A phenylalanine in a loop of Leptospira cytochrome c was the landmark of this site, with a proline-proline-tryptophan stretch just along the chain and a leucine- and lysine-bearing loop nearby. The binder was a 63-residue helical minibinder. All structures here, and all calls on whether a change helped, hurt or preserved binding, came from computation rather than measurement.

Target sequence: MIETQKEKRFRFLFVFFLLSASSILQNCSLAEDAELKKGREIFEKYCVLCHGSEGLGNGKLANGKNVRPANLQISRLTDEQKYQIITKGGQAVGRSSFMPPWGLEFSQSDLKSLVLYINTLKKQ

Starting binder: MDEEFRELMAELKELAKENPELREFYKIIRRYLDDEDDDSLNDSDLKVLYIMIRHKIKRYLQQ

A model of the two together, with the target as the first chain:
């Protein structure tokens, strides 16, 4: 009887531990999905005019001359470099003045979400 | 947005008379607007243009 009670408590504690671990992993996945969705929404509304819907740098404002948006699919920039360019604008980092600063328009977390989405456009 | 955007474009046009860099920028925006059907312009695209123009003017006036 005592060993049976001890086994039931051990199995019960083990099941609680497994259920808790599963919930933590699921919450991490849902948060990443929500972040990607936010980044996609920002990109589709505010970046496509110049970069195009696939990030090729072929948006409607691109003219192949002085408006030559970056091809985001082949970018060699780090996440931090992308974040700084988007936040401060192209001119502030020695690039095109046609890339405006977005740091006053979006929160830091929104711009990090945007970078996360932009990374999904990269070719391997 | 339409009235504010028109006023912003008018300000850019005046500054472009005296500044070659702003003149080139104005021509690019003007050409885009002339090539699009005015009744079908995307509100998000106009906001992007508004942000671009506002920041360009602000930097010019603060120099």
């Amino acid at each position: 009887m005592i060993e049976t009670q001890k086994e039931k408590r051990f199995r019960f504690l083990f099941v609680f531990f497994l259920l808790s671990a599963s919930s933590i992993l699921q919450n991490c996945s849902l948060a990443e999905d929500a972040e990607l969705k936010k980044g996609r929404e920002i990109f589709e509304k505010y970046c496509v005019l110049c970069h195009g819907s696939e990030g090729l740098g072929n948006g409607k404002l691109a003219n192949g001359k002085n408006v030559r948006p970056a091809n985001l699919q082949i970018s060699r920039l780090t996440d931090e470099q992308k974040y700084q360019i988007i936040t401060k604008g192209g001119q502030a980092v020695g690039r095109s003045s046609f890339m405006p600063p977005w740091g006053l328009e979006f929160s830091q977390s929104d711009l990090k979400s945007l970078v996360l989405y932009i990374n999904t456009l990269k070719k391997q | 947005m339409d009235e504010e955007f028109r006023e912003l474009m008018a300000e850019l046009k005046e500054l472009a008379k005296e500044n070659p860099e702003l003149r080139e920028f104005y021509k690019i925006i003007r050409r885009y607007l002339d090539d699009e059907d005015d009744d079908s312009l995307n509100d998000s695209d106009l906001k992007v243009l508004y942000i671009m123009i506002r920041h360009k003017i602000k930097r010019y006036l603060q120099q």

At the start, F25 and I28 on the binder's second helix lay against that phenylalanine, target F98. The binder's third helix ran from target K45, Y46 and L49 across to P100, P101, W102 and E105. Both chains had a leucine at position 49, and the two touched. Each mutant was built on the baseline, meaning the best design so far, and changes always refer to binder residues.

The binder with L49R and R54H was predicted to be a comparable hit to the baseline, and was not kept. Binder L49 had rested on target L49 and L61, whereas arginine put a positive charge near target K60. Histidine at 54 gave up the salt bridge to target E105. New interactions may have compensated: binder K47 paired with E105, and binder D38 and S40 engaged K60.

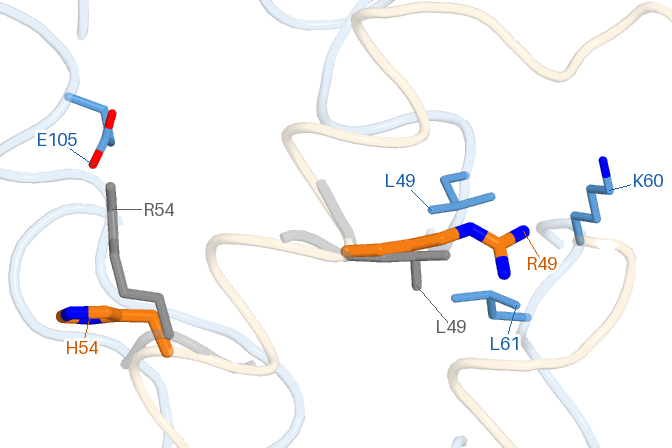
L49R and R54H beside target L49, K60, L61 and E105, with old side chains in gray, new ones in orange and target residues in blue. Here and below, any dashes link polar atoms that lie close in one sampled model; a bond that most other predictions lack is treated as absent in the text.

In the K47E and R54L mutant, predicted recognition of the target was intact, and the baseline stayed. Glutamate kept the lysine's contact with target Y46, added a hydrogen bond to it, and formed a salt bridge with target K45. Leucine at 54 made no lasting contact. Either the lost bridge to target E105 mattered little, or the new polar contacts offset it.

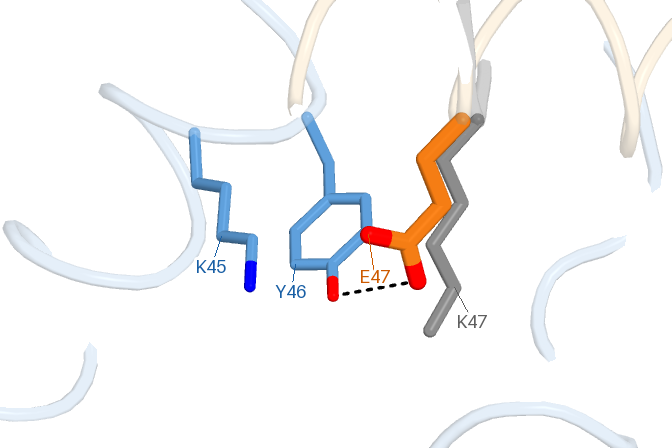
K47E with target K45 and Y46.

E21W with I51L drew a computed verdict of a loss, and was dropped. Binder E21 had only grazed target S97, and tryptophan found no steady partner. Leucine at 51 still met target W102 and E105, as isoleucine had, and also reached P100. The contacts did not explain the decline, or show which change caused it.

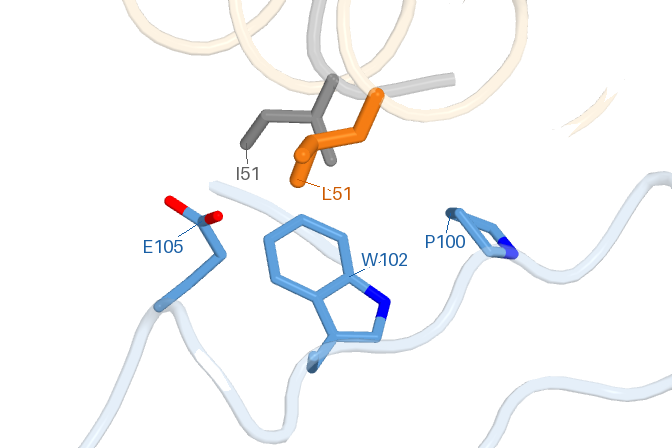
I51L with target P100, W102 and E105.

With F25I and H55L, modelled binding came out weaker than for the baseline, so neither was kept. Isoleucine at 25 still touched target F98. Binder H55 had lain against target P101, but leucine only brushed the prolines, and binder M52 came away from P100. Flat rings often sit well against proline, so losing the histidine was a plausible cost, though the smaller residue at 25 could also have contributed.

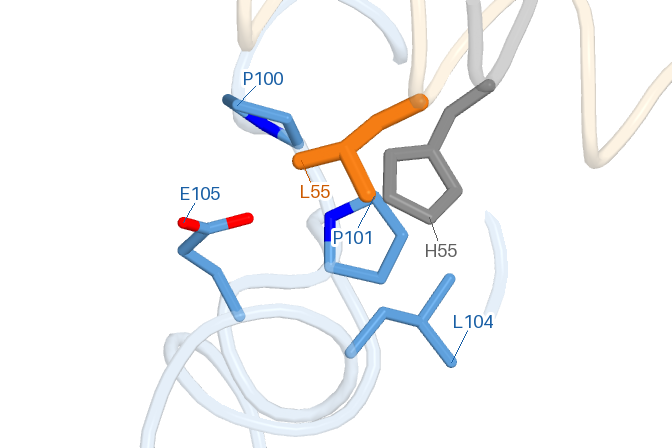
H55L with target P100, P101, L104 and E105.

For R59N, the predicted binding call was unchanged, and arginine stayed. It had hardly reached target Q91, while asparagine sat against that glutamine and hydrogen-bonded to it, as two amides readily can. Elsewhere, binder I28 traded target F98 for L61 and N63, and binder E36 paired with target K60. The rearrangement brought no net benefit.

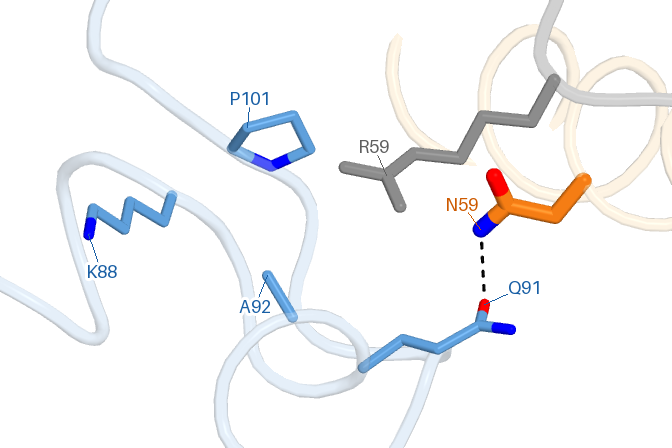
R59N with target Q91, K88, A92 and P101.

Making M52Y and R59F led to a predicted decline, and both were discarded. Tyrosine occupied methionine's place among target L61, F98 and P100 and added a hydrogen bond to the F98 backbone. Phenylalanine at 59 settled on target Q91, but binder D45 left target L49. Perhaps the rigid rings fitted less well than the flexible chains they replaced, despite the extra hydrogen bond.

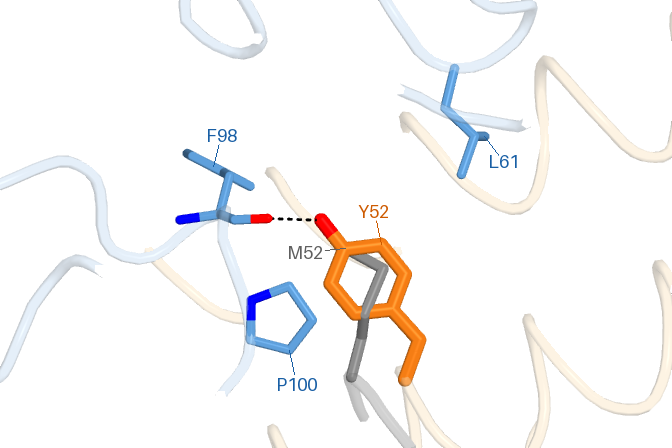
M52Y with target L61, F98 and P100.

The binder carrying K47S and V48L was a weaker predicted hit than the baseline, and was set aside. Serine was too short to cover target Y46 as lysine had. Leucine at 48 kept valine's contacts with target Y46 and L49 and extended to W102, while binder L49 lost target L61. Uncovering the tyrosine or crowding the helix could each have been responsible.

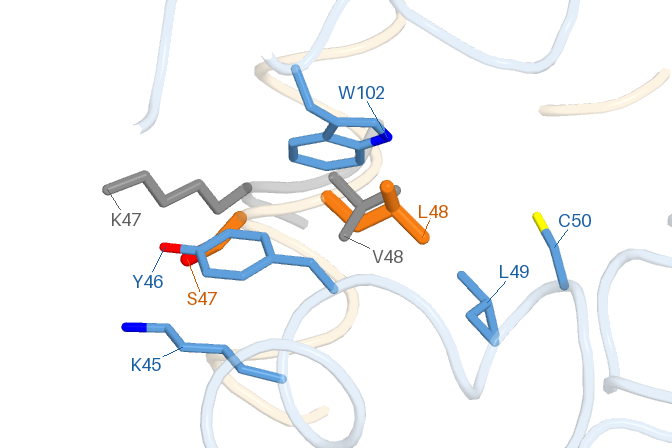
K47S and V48L with target K45, Y46, L49, C50 and W102.

In the K47F and K56M mutant, computed recognition was better, making it the new baseline. Phenylalanine replaced lysine against target Y46, offering an aromatic partner for the ring. Methionine exchanged a hydrogen bond to target S97 for packing against it. Binder I28 gained target L61, H55 gained P100 and E36 bridged to K60, although I51 left W102. Burying nonpolar side chains instead of lysines probably helped, but the credit belonged to the pair.

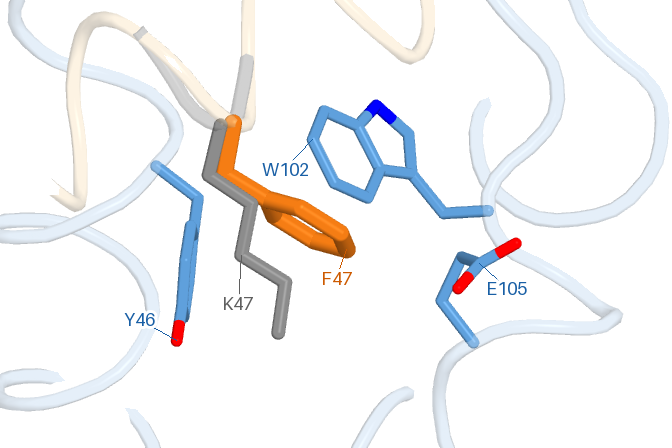
K47F with target Y46, W102 and E105.

For I29V, the computed verdict was neutral, and isoleucine was retained. Binder I29 had only skimmed target L61, and valine, one carbon smaller, made no steady contact. This position seemed to contribute little to the interface.

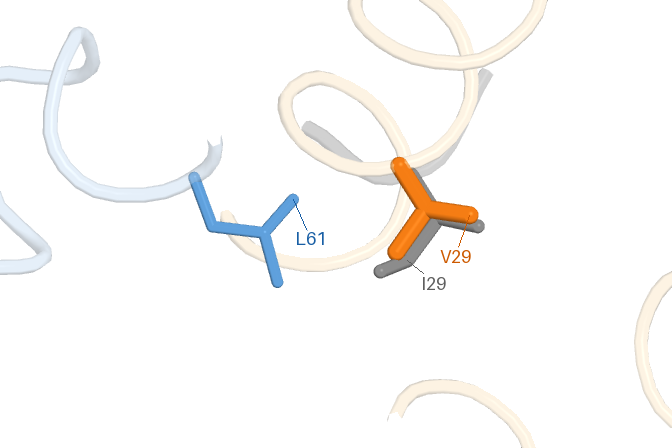
I29V with target L61.

With E36K and L49E, predicted binding came out weaker, and the baseline held. Reversing the charge at 36 removed the salt bridge to target K60. Glutamate at 49 scarcely touched target L49 and L61, and binder M52 lost target F98. A carboxylate is a poor neighbour for leucines, but arginine had been tolerated here in another pair, so lost leucine packing may not have been the whole explanation.

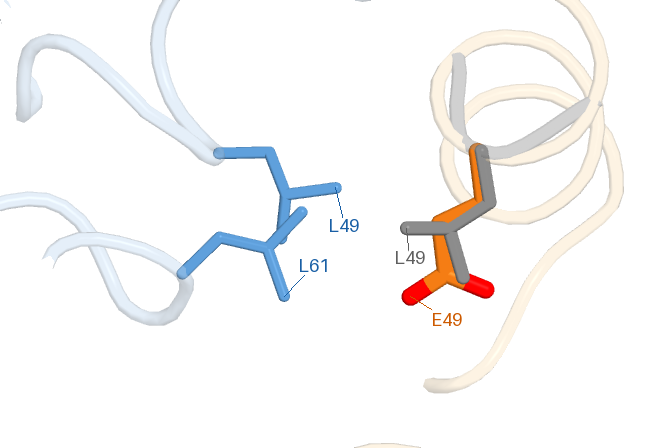
L49E with target L49 and L61.

The predicted binding call for Y32V was improved, and this became the baseline. Tyrosine had spanned target L49, K60 and L61, while valine touched only K60. Further along the same helix, binder E21 gained a backbone hydrogen bond to target N66 and contact with F98, and binder E24 formed a salt bridge with target K65. Removing bulk apparently let the helix settle differently, outweighing the loss of binder I28's contact with target V67 and E36's bridge to K60.

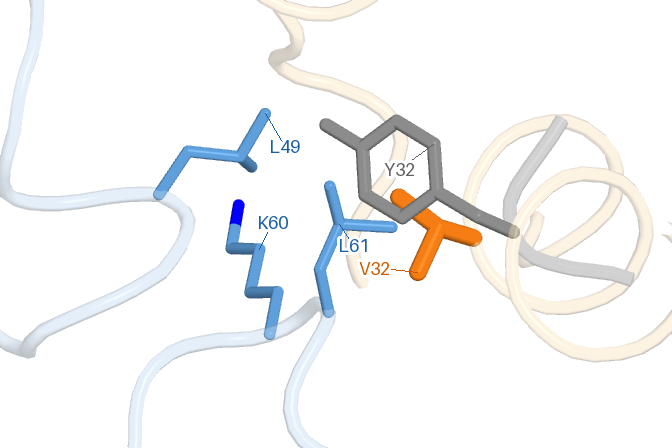
Y32V with target L49, K60 and L61.

Introducing I28M brought a decline in modelled binding, so it was not carried forward. Isoleucine had sat on target L61 and N63, whereas methionine reached L61 and V67. Binder E21 lost target N66 and F98, and binder E24 lost K65. The longer, unbranched side chain seemed to shift the second helix out of its new seating.

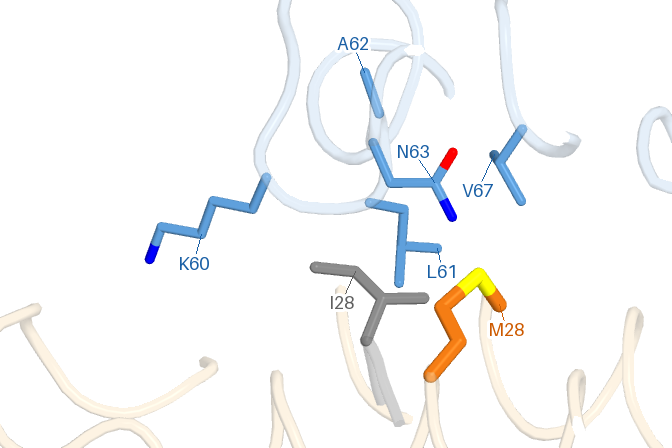
I28M with target K60, L61, A62, N63 and V67.

The binder with F25Y and R59H was predicted to be a weaker hit, and was rejected. Tyrosine kept target F98 and added V67, but the binder's links to target N66 and K65 disappeared. In this baseline, binder R59 lay against and hydrogen-bonded to both target Q91 and S97. The shorter histidine held only Q91, and binder M56 also left S97. Either change could have caused the drop.

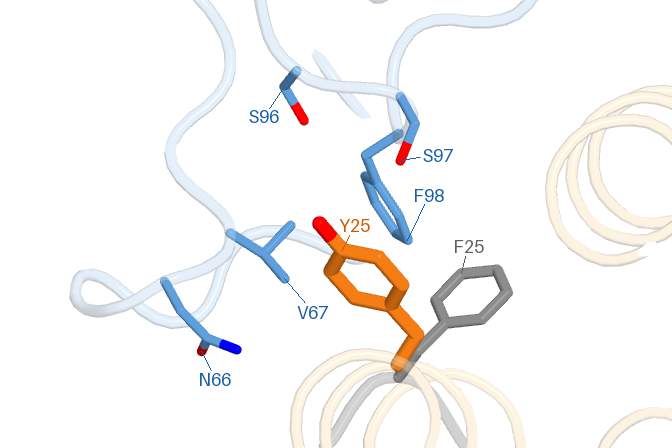
F25Y with target F98, V67, N66, S96 and S97.

In the H55Y mutant, predicted recognition was poorer, and histidine stayed. Tyrosine lay on target P100 and P101 just as histidine had, yet binder M52 lost target F98, and the links to target N66 and K65 went again. A ring alone was evidently not enough, and the larger one may have displaced the binder.

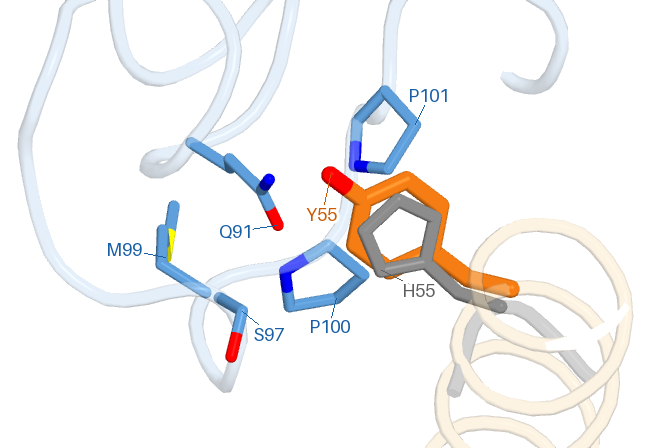
H55Y with target P100, P101, Q91, S97 and M99.

I28M combined with R59N was a computed loss, leaving the baseline in place. Methionine again swapped target N63 for V67, with the same losses at N66, F98 and K65. Asparagine kept a hydrogen bond to target Q91 but did not reach S97. I28M had already been unfavorable alone, so this showed mainly that R59N did not rescue it.

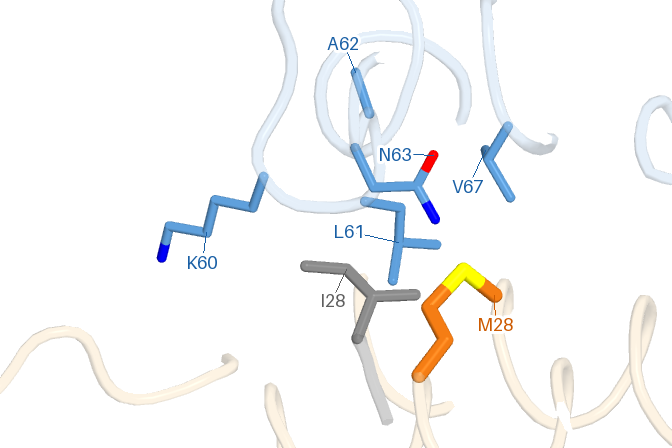
I28M with target K60, L61, A62, N63 and V67.

With S44A and F47M, modelled binding came out weaker, and neither change was adopted. Alanine touched target K45 as serine had, but methionine made no steady contact where phenylalanine had covered target Y46. The links to target N66 and K65 also vanished. Losing the ring at 47 was the likelier cause, though it was not isolated.

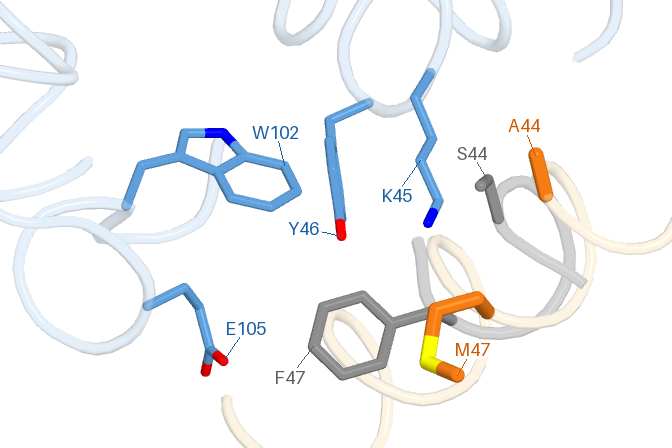
S44A and F47M with target K45, Y46, W102 and E105.

For E24D with L41F, the predicted call was improved, and both were kept. Aspartate preserved the salt bridge to target K65 without glutamate's additional packing. Phenylalanine at 41 only brushed target K60, much as leucine had, but nearby binder D38 now lay against K60 and S40 hydrogen-bonded to it. A better-placed binder loop or a shorter, less mobile bridge might account for the gain.

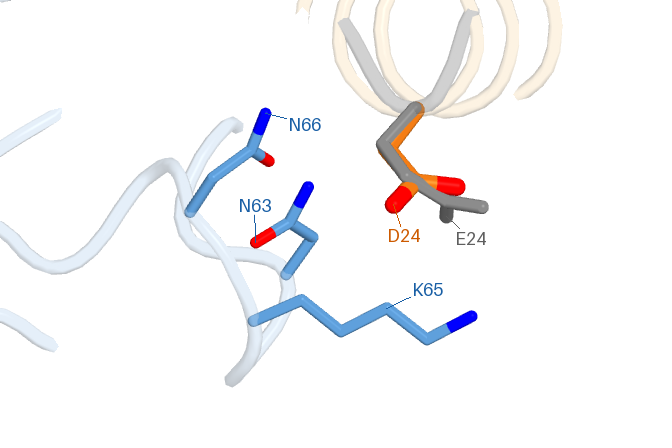
E24D with target N63, K65 and N66.

That mutant was the best design overall. It carried E24D, Y32V, L41F, K47F and K56M, had a confidently modelled interface, and was predicted to bind far better than the starting binder.

Final binder: MDEEFRELMAELKELAKENPELRDFYKIIRRVLDDEDDDSFNDSDLFVLYIMIRHMIKRYLQQ

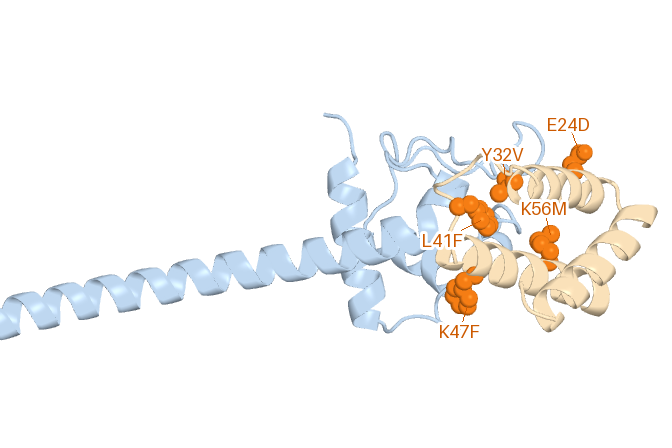
The final complex, with the target in pale blue, the binder in pale orange and side chains that differ from the start as orange spheres.

Taken together, the predictions favored a nonpolar centre that fitted without crowding. Binder F25, M52 and M56 gathered around target F98, while binder V48 and L49 covered target L49 and I51 met P100 and W102. Phenylalanine at binder 47 suited target Y46, and histidine at 55 suited the prolines. On the second helix, the models preferred branched isoleucine at 28 against target L61 and N63, and a small valine at 32.

Around that centre, they favored acidic or hydrogen-bonding partners for the target's lysines, with binder D24 at K65 and binder D38 and S40 at K60, plus the backbone hydrogen bond between binder E21 and target N66. Binder R54 and R59 remained at target E105 and Q91, though some replacements were tolerated. The clearest things to avoid were tyrosine at 32, methionine at 28 and tyrosine at 55, each compared as a single change. Paired changes also cast doubt on serine or methionine at 47, glutamate at 49 and tyrosine at 52. Extra local contacts often brought no predicted benefit, particularly when the second helix lost its hold on target K65 and N66.